# Mutating a minibinder against a Paraburkholderia L,D-TPase domain

The target is an L,D-TPase catalytic domain-containing protein from Paraburkholderia.

Target sequence: MVWIYKHESHKLYHDDEYITDTGYSGKGEHKDRHSSQYVRDKGPIPVGLYEITAPFPHPKTGRHSMRLNPVAGTSLGGRDGFMIHGDSIKEPGNASNGCIVLHLPYRQQIWNSGDRMLRVEHP

Starting binder: QPKPSLEELAEMPGLSDDDRAIVRAAIELRRQFIAEEDPAEMERIAEELKAALASAKEMAVKIRLRDLVEMVLDQLKAQQ

All structures and changes in binding described here are computed, and none has been confirmed by measurement.

## Round 1: R64F

R64, in the binder's fourth helix, lies against target M1 and forms a salt bridge with target D15. Replacing it with phenylalanine brings a predicted decline in binding, so the starting design remains the reference, the best design so far. The variant has no reliable pose. An aromatic ring cannot pair with aspartate, which probably explains the loss.

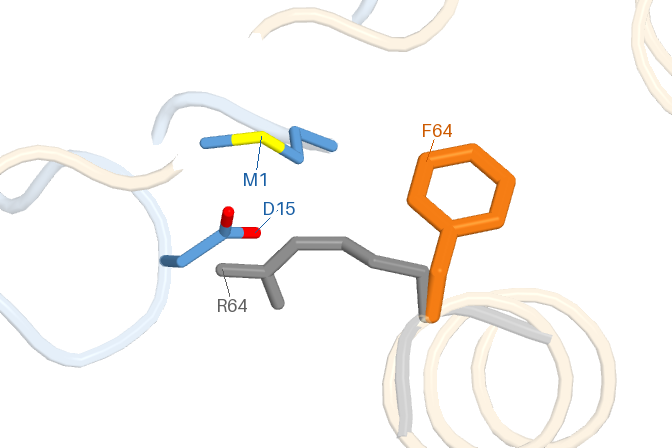
R64F laid onto the earlier pose, with the old side chain gray, the new one orange and target M1 and D15 blue. These views use one predicted model apiece and draw its polar contacts as dashes; the text follows the consensus of the predictions, so the two can differ.

## Round 2: I34F

I34, in the second helix, rests on target E51 and M117. With phenylalanine here, the binder is predicted to underperform the reference. Its placement becomes uncertain, perhaps because a flat ring fits poorly where a compact, branched side chain sat.

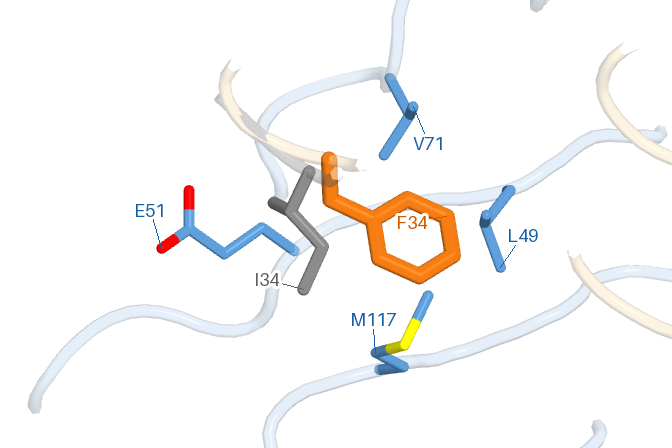
I34F laid onto the earlier pose, near target L49, E51, V71 and M117.

## Round 3: S5D

S5, in the loop before the first helix, only grazes target M1 and D115. On mutation to aspartate, predicted binding suffers. No dependable pose emerges, but repulsion from D115 is plausible, especially with binder E7 already near that carboxylate.

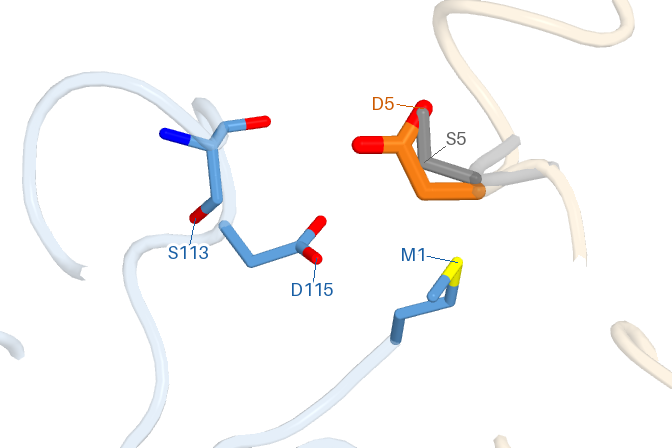
S5D laid onto the earlier pose, near target M1, S113 and D115.

## Round 4: Q75F

Q75, in the fourth helix, contacts target L49 and V71 and hydrogen-bonds to T74 and the backbone of V71 and A72. Under Q75F, computed affinity moves downward. The complex is no longer well defined, probably because a phenyl ring cannot replace the amide's hydrogen bonds.

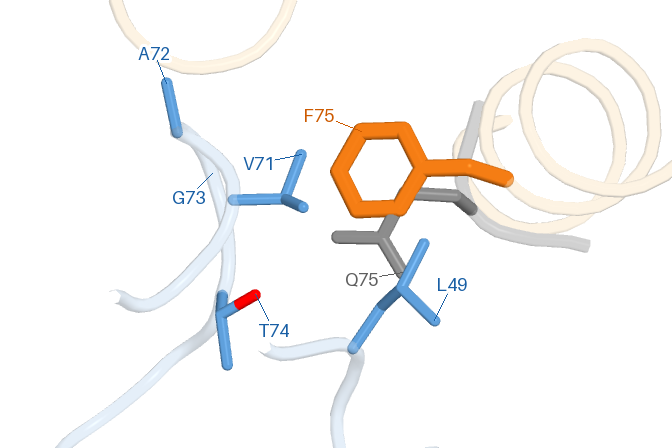
Q75F with target L49, V71, A72, G73 and T74.

## Round 5: S5N

The binder's S5, with its marginal contact to target M1 and D115, now becomes asparagine. This variant is predicted to engage the target far more strongly and becomes the reference. N5 hydrogen-bonds to D115. Asparagine resembles aspartate in size but offers a neutral donor, so the contrast with S5D suggests that polar complementarity matters here.

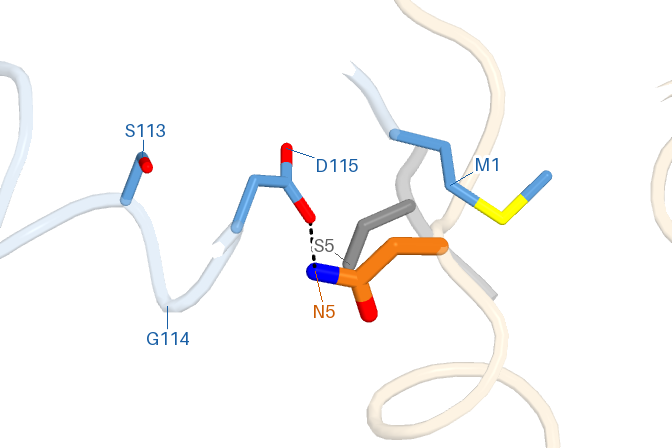
S5N with target M1, S113, G114 and D115.

## Round 6: N5Q+E37Q

N5 hydrogen-bonds to target D115, while E37, in the loop after the second helix, brushes target A72. If both become glutamine, the reference is expected to remain much the better binder. Q5 keeps the hydrogen bond and Q37 the faint contact, but binder L6 leaves target M1 and binder E7 moves away from D115. The longer side chain at position 5 may displace this segment, though E37Q could also be responsible.

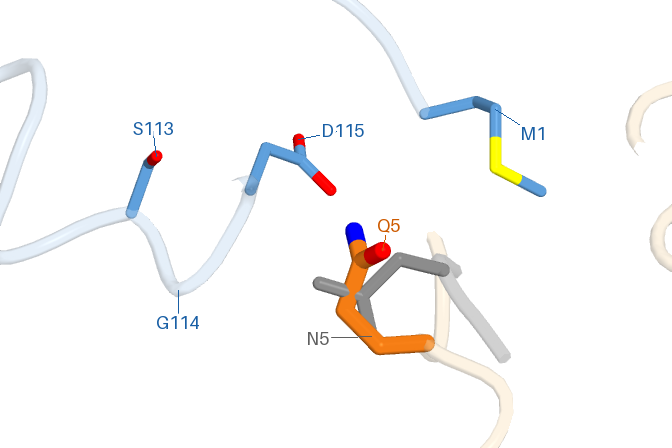
N5Q with target M1, S113, G114 and D115.

## Round 7: M42H

M42, in the third helix, leans on target A72. Histidine is substituted, and the predicted outcome is a steep decline. The binder finds no convincing pose. A rigid, polar imidazole probably covers alanine less well than flexible methionine does.

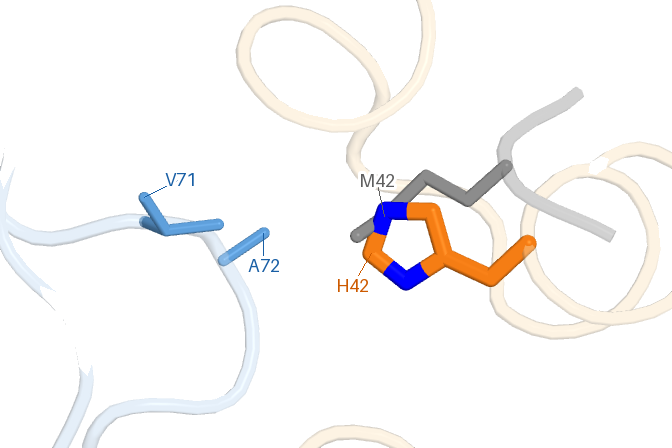
M42H with target V71 and A72.

## Round 8: I34K+R64I

I34 sits against target E51 and M117, and R64 contacts target M1 and D15. With lysine and isoleucine in their places, the binder is predicted to fall far short of the reference. Its position is unresolved. The pair puts charge into a packing site and removes a salt bridge, and either could be costly.

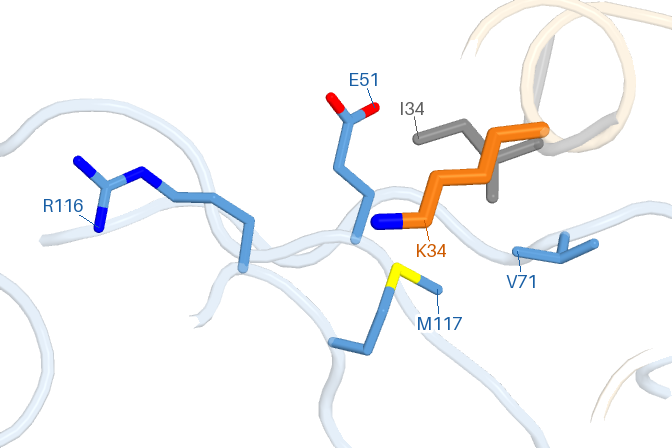
I34K laid onto the earlier pose, near target E51, V71, R116 and M117.

## Round 9: I34M+L68V

Here I34, on target E51 and M117, changes along with L68, a fourth-helix residue that skims target M1. Modelled binding suffers badly, and no trustworthy pose remains. Both mutations are conservative, so preserving hydrophobicity is apparently not enough. Methionine's different shape or valine's lower helix propensity might contribute.

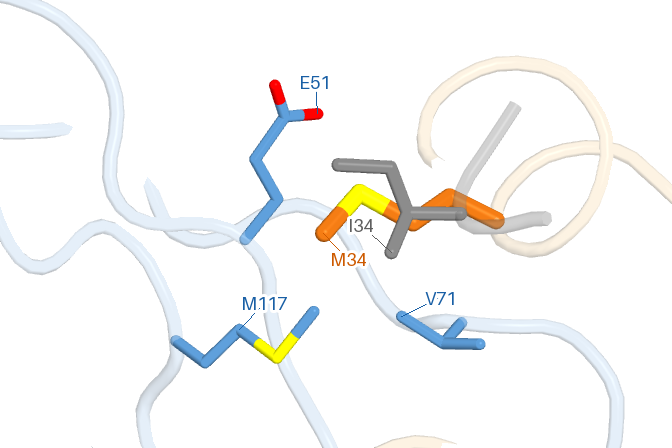
I34M with target E51, V71 and M117.

## Round 10: R64V+M71F

Both positions lie in the fourth helix, R64 pairing with target D15 and M71 covering target L49 and M117. Under this pair of mutations, predicted affinity drops sharply. The binding geometry becomes uncertain. Losing the salt bridge could suffice, so the round says little about phenylalanine at position 71.

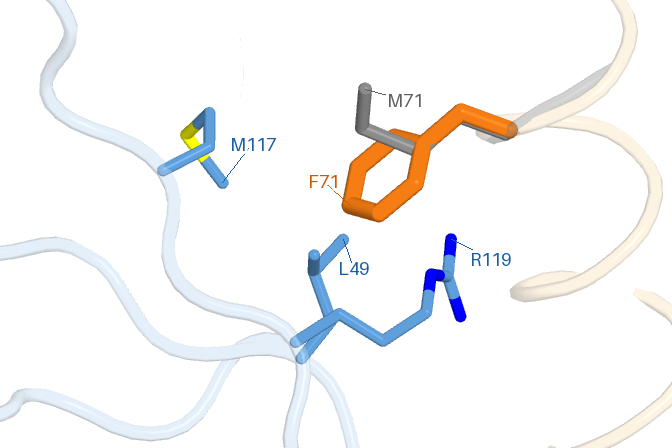
M71F laid onto the earlier pose, near target L49, M117 and R119.

## Round 11: F33K

F33, in the second helix, presses against target V71. The lysine variant is predicted to bind much less strongly than the reference. It has no settled pose, consistent with exchanging a broad nonpolar surface for a charge that valine cannot compensate.

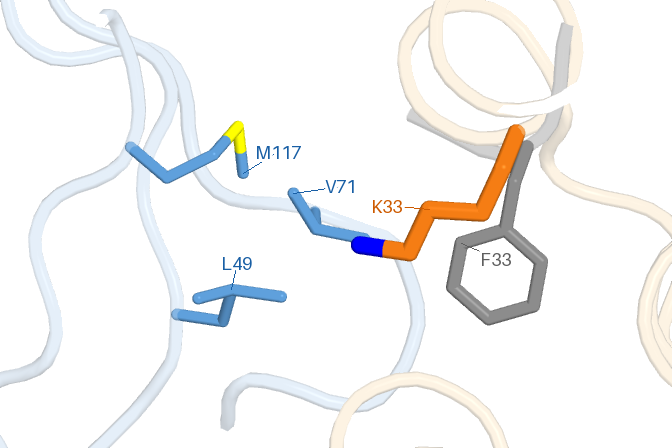
F33K laid onto the earlier pose, near target L49, V71 and M117.

## Round 12: A78L

A78, near the end of the fourth helix, scarcely reaches target G73. With leucine here, the binder is expected to outperform the reference, and A78L is carried forward with S5N. L78 packs against target V47. Binder M71 also gains contact with target V2, and binder Q75 a hydrogen bond to the backbone of target L49. The larger side chain seems to fill unused space and seat the helix better.

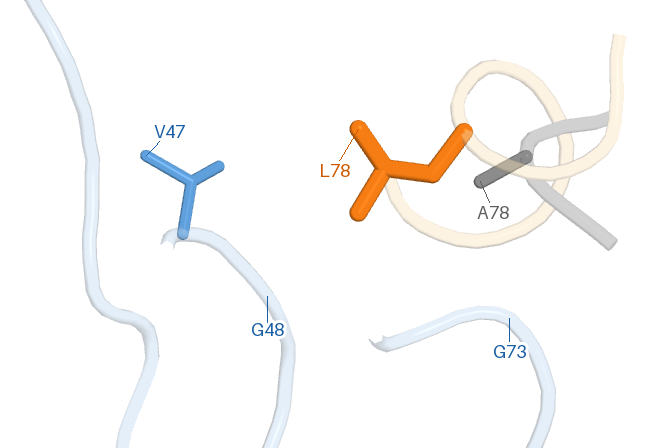
A78L with target V47, G48 and G73.

## Round 13: I34R+L78K

In the new reference, I34 touches target E51, V71 and M117, and L78 touches target V47. Both become basic residues, and the computed result is a large decline in binding. No clear pose survives. Any attraction between arginine and E51 apparently fails to offset the changes at these two packing sites.

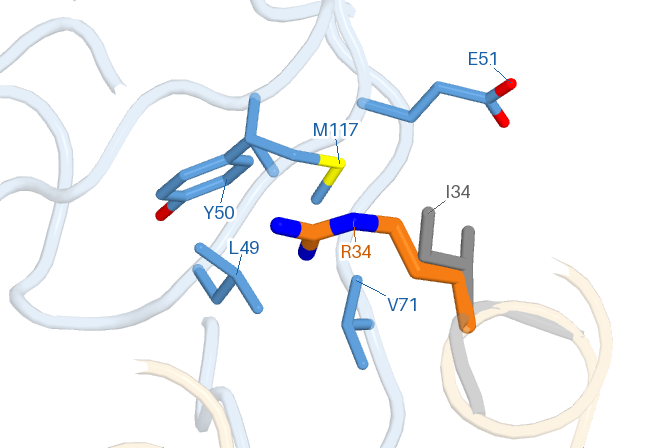
I34R laid onto the earlier pose, near target L49, Y50, E51, V71 and M117.

## Round 14: R64D

R64 still lies on target M1 and pairs with target D15. With its charge reversed, the binder is predicted to underperform the reference by a wide margin. The pose is unreliable, but aspartate would presumably repel D15, adding to the like charge of binder D67 nearby. Every replacement tried here forfeits the salt bridge.

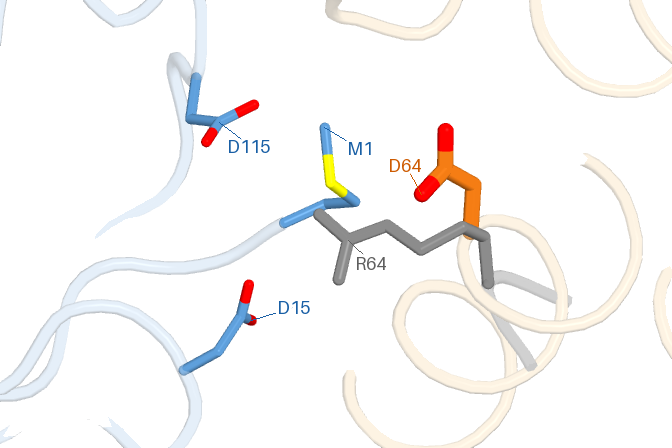
R64D with target M1, D15 and D115.

## Round 15: I34Y+D74W

I34 contacts target E51, V71 and M117, while D74, in the fourth helix, makes only glancing contact with target R119. With aromatic residues at both positions, predicted binding suffers greatly. The variant cannot be placed with confidence. Tyrosine may fit as poorly as phenylalanine seems to at position 34, and tryptophan's separate effect is unknown.

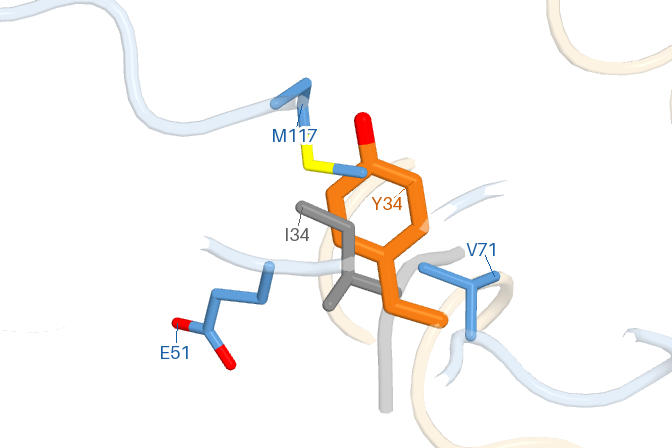
I34Y with target E51, V71 and M117.

## Round 16: Q75F+L78T

Q75 now hydrogen-bonds to target T74 and the backbone of L49, V71 and A72, and L78 rests on target V47. Under these mutations, modelled affinity moves far downward, leaving no credible pose. Q75F is already unfavorable alone, and the shorter threonine may also surrender leucine's packing.

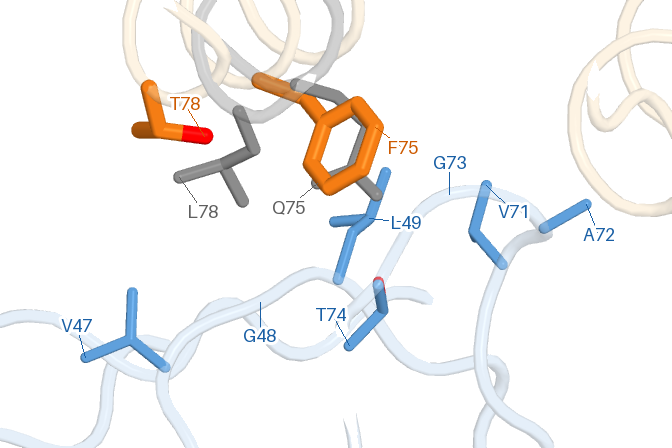
Q75F+L78T with target V47, L49, V71, A72, G73 and T74.

## Round 17: Q1S+Q79F

Q1, at the binder's N terminus, has no persistent target contact, and Q79, in the fourth helix, lies against target G73. The double variant is predicted to engage the target more strongly and becomes the reference. S1 also lacks a lasting contact, while F79 covers target A72 and G73. Binder L78 now packs against G73, and binder D67 no longer sits close to target D15. The ring's spread over small residues is a likely contributor, although neither mutation is tested alone.

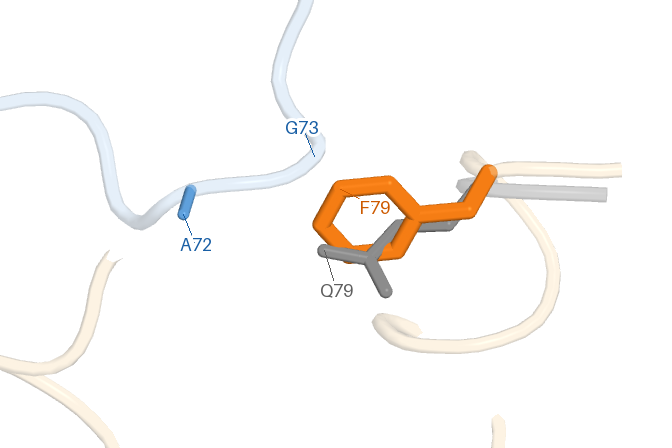
Q79F with target A72 and G73.

## Round 18: E36Y

E36, in the loop after the second helix, is only marginally in contact with target A72. If it becomes tyrosine, the reference is expected to remain the better binder by far. Y36 is just as peripheral. Binder F33 gains contact with target L49 and binder E37 with A72, while binder I34 loses target V71 and binder E7 moves away from target D115. These mixed shifts do not clearly explain the loss.

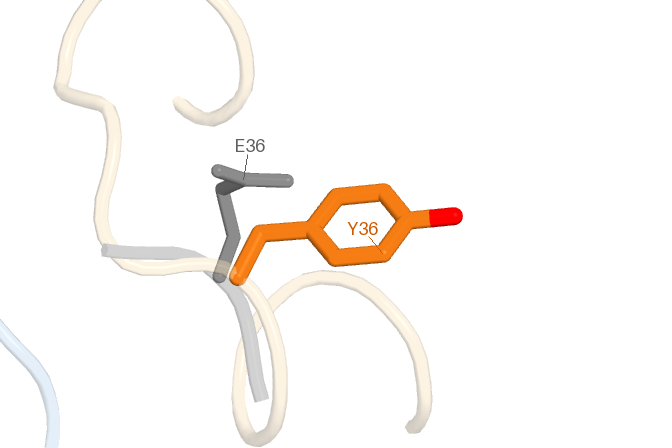
E36Y, with no target residue close enough to be drawn.

## Round 19: E36W

The same E36, at the fringe of target A72, becomes tryptophan. The predicted outcome is a large decline. W36 also only brushes A72, so the contacts offer no explanation. Both aromatic replacements might disturb the binder's own loop or charge balance.

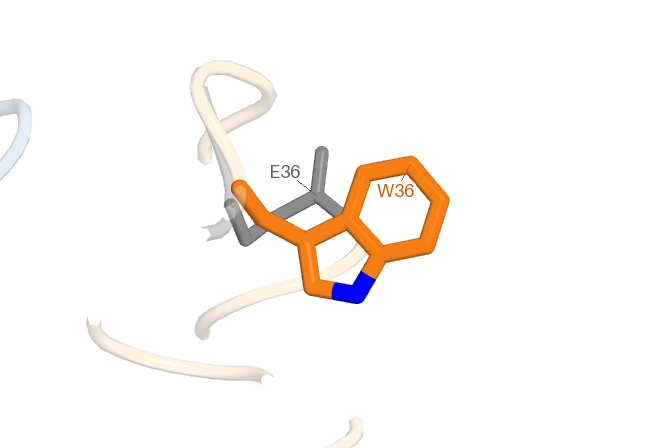
E36W, with no target residue close enough to be drawn.

## The resulting design

The best design carries Q1S+S5N+A78L+Q79F. It is predicted to bind far better than the starting binder, with a confidently modelled interface.

Final binder: SPKPNLEELAEMPGLSDDDRAIVRAAIELRRQFIAEEDPAEMERIAEELKAALASAKEMAVKIRLRDLVEMVLDQLKLFQ

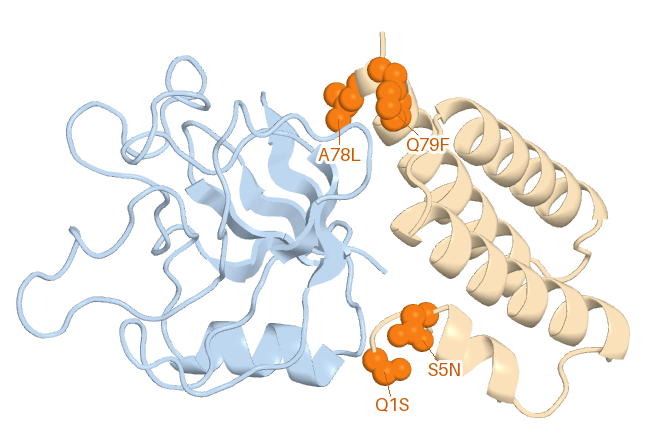
The final complex, with the target pale blue, the binder pale orange and side chains that differ from the start as orange spheres.

## What the target wants from a binder

The predictions favor specific polar partners for the target: a short, neutral donor, N5, for D115 and a positive charge, R64, for D15. They also favor the amide of binder Q75, which in the final model hydrogen-bonds to target T74 and R119 and the backbone of L49, V71 and A72.

Elsewhere they favor nonpolar side chains of suitable shape. Binder F33 covers target V71, I34 fits against E51, V71 and M117, and M42 meets A72. Binder M71 lies on target L49 and M117, though its role is never isolated. Larger hydrophobic residues suit the end of the fourth helix, where L78 and F79 finish against target G73, with F79 also covering A72.

The predictions discourage acidic residues at binder positions 5 and 64, lysine at 33, histidine at 42, and aromatic rings at 34, 36, 64 and 75. Added bulk appears useful only where it reaches the target without displacing a good fit or a polar partner.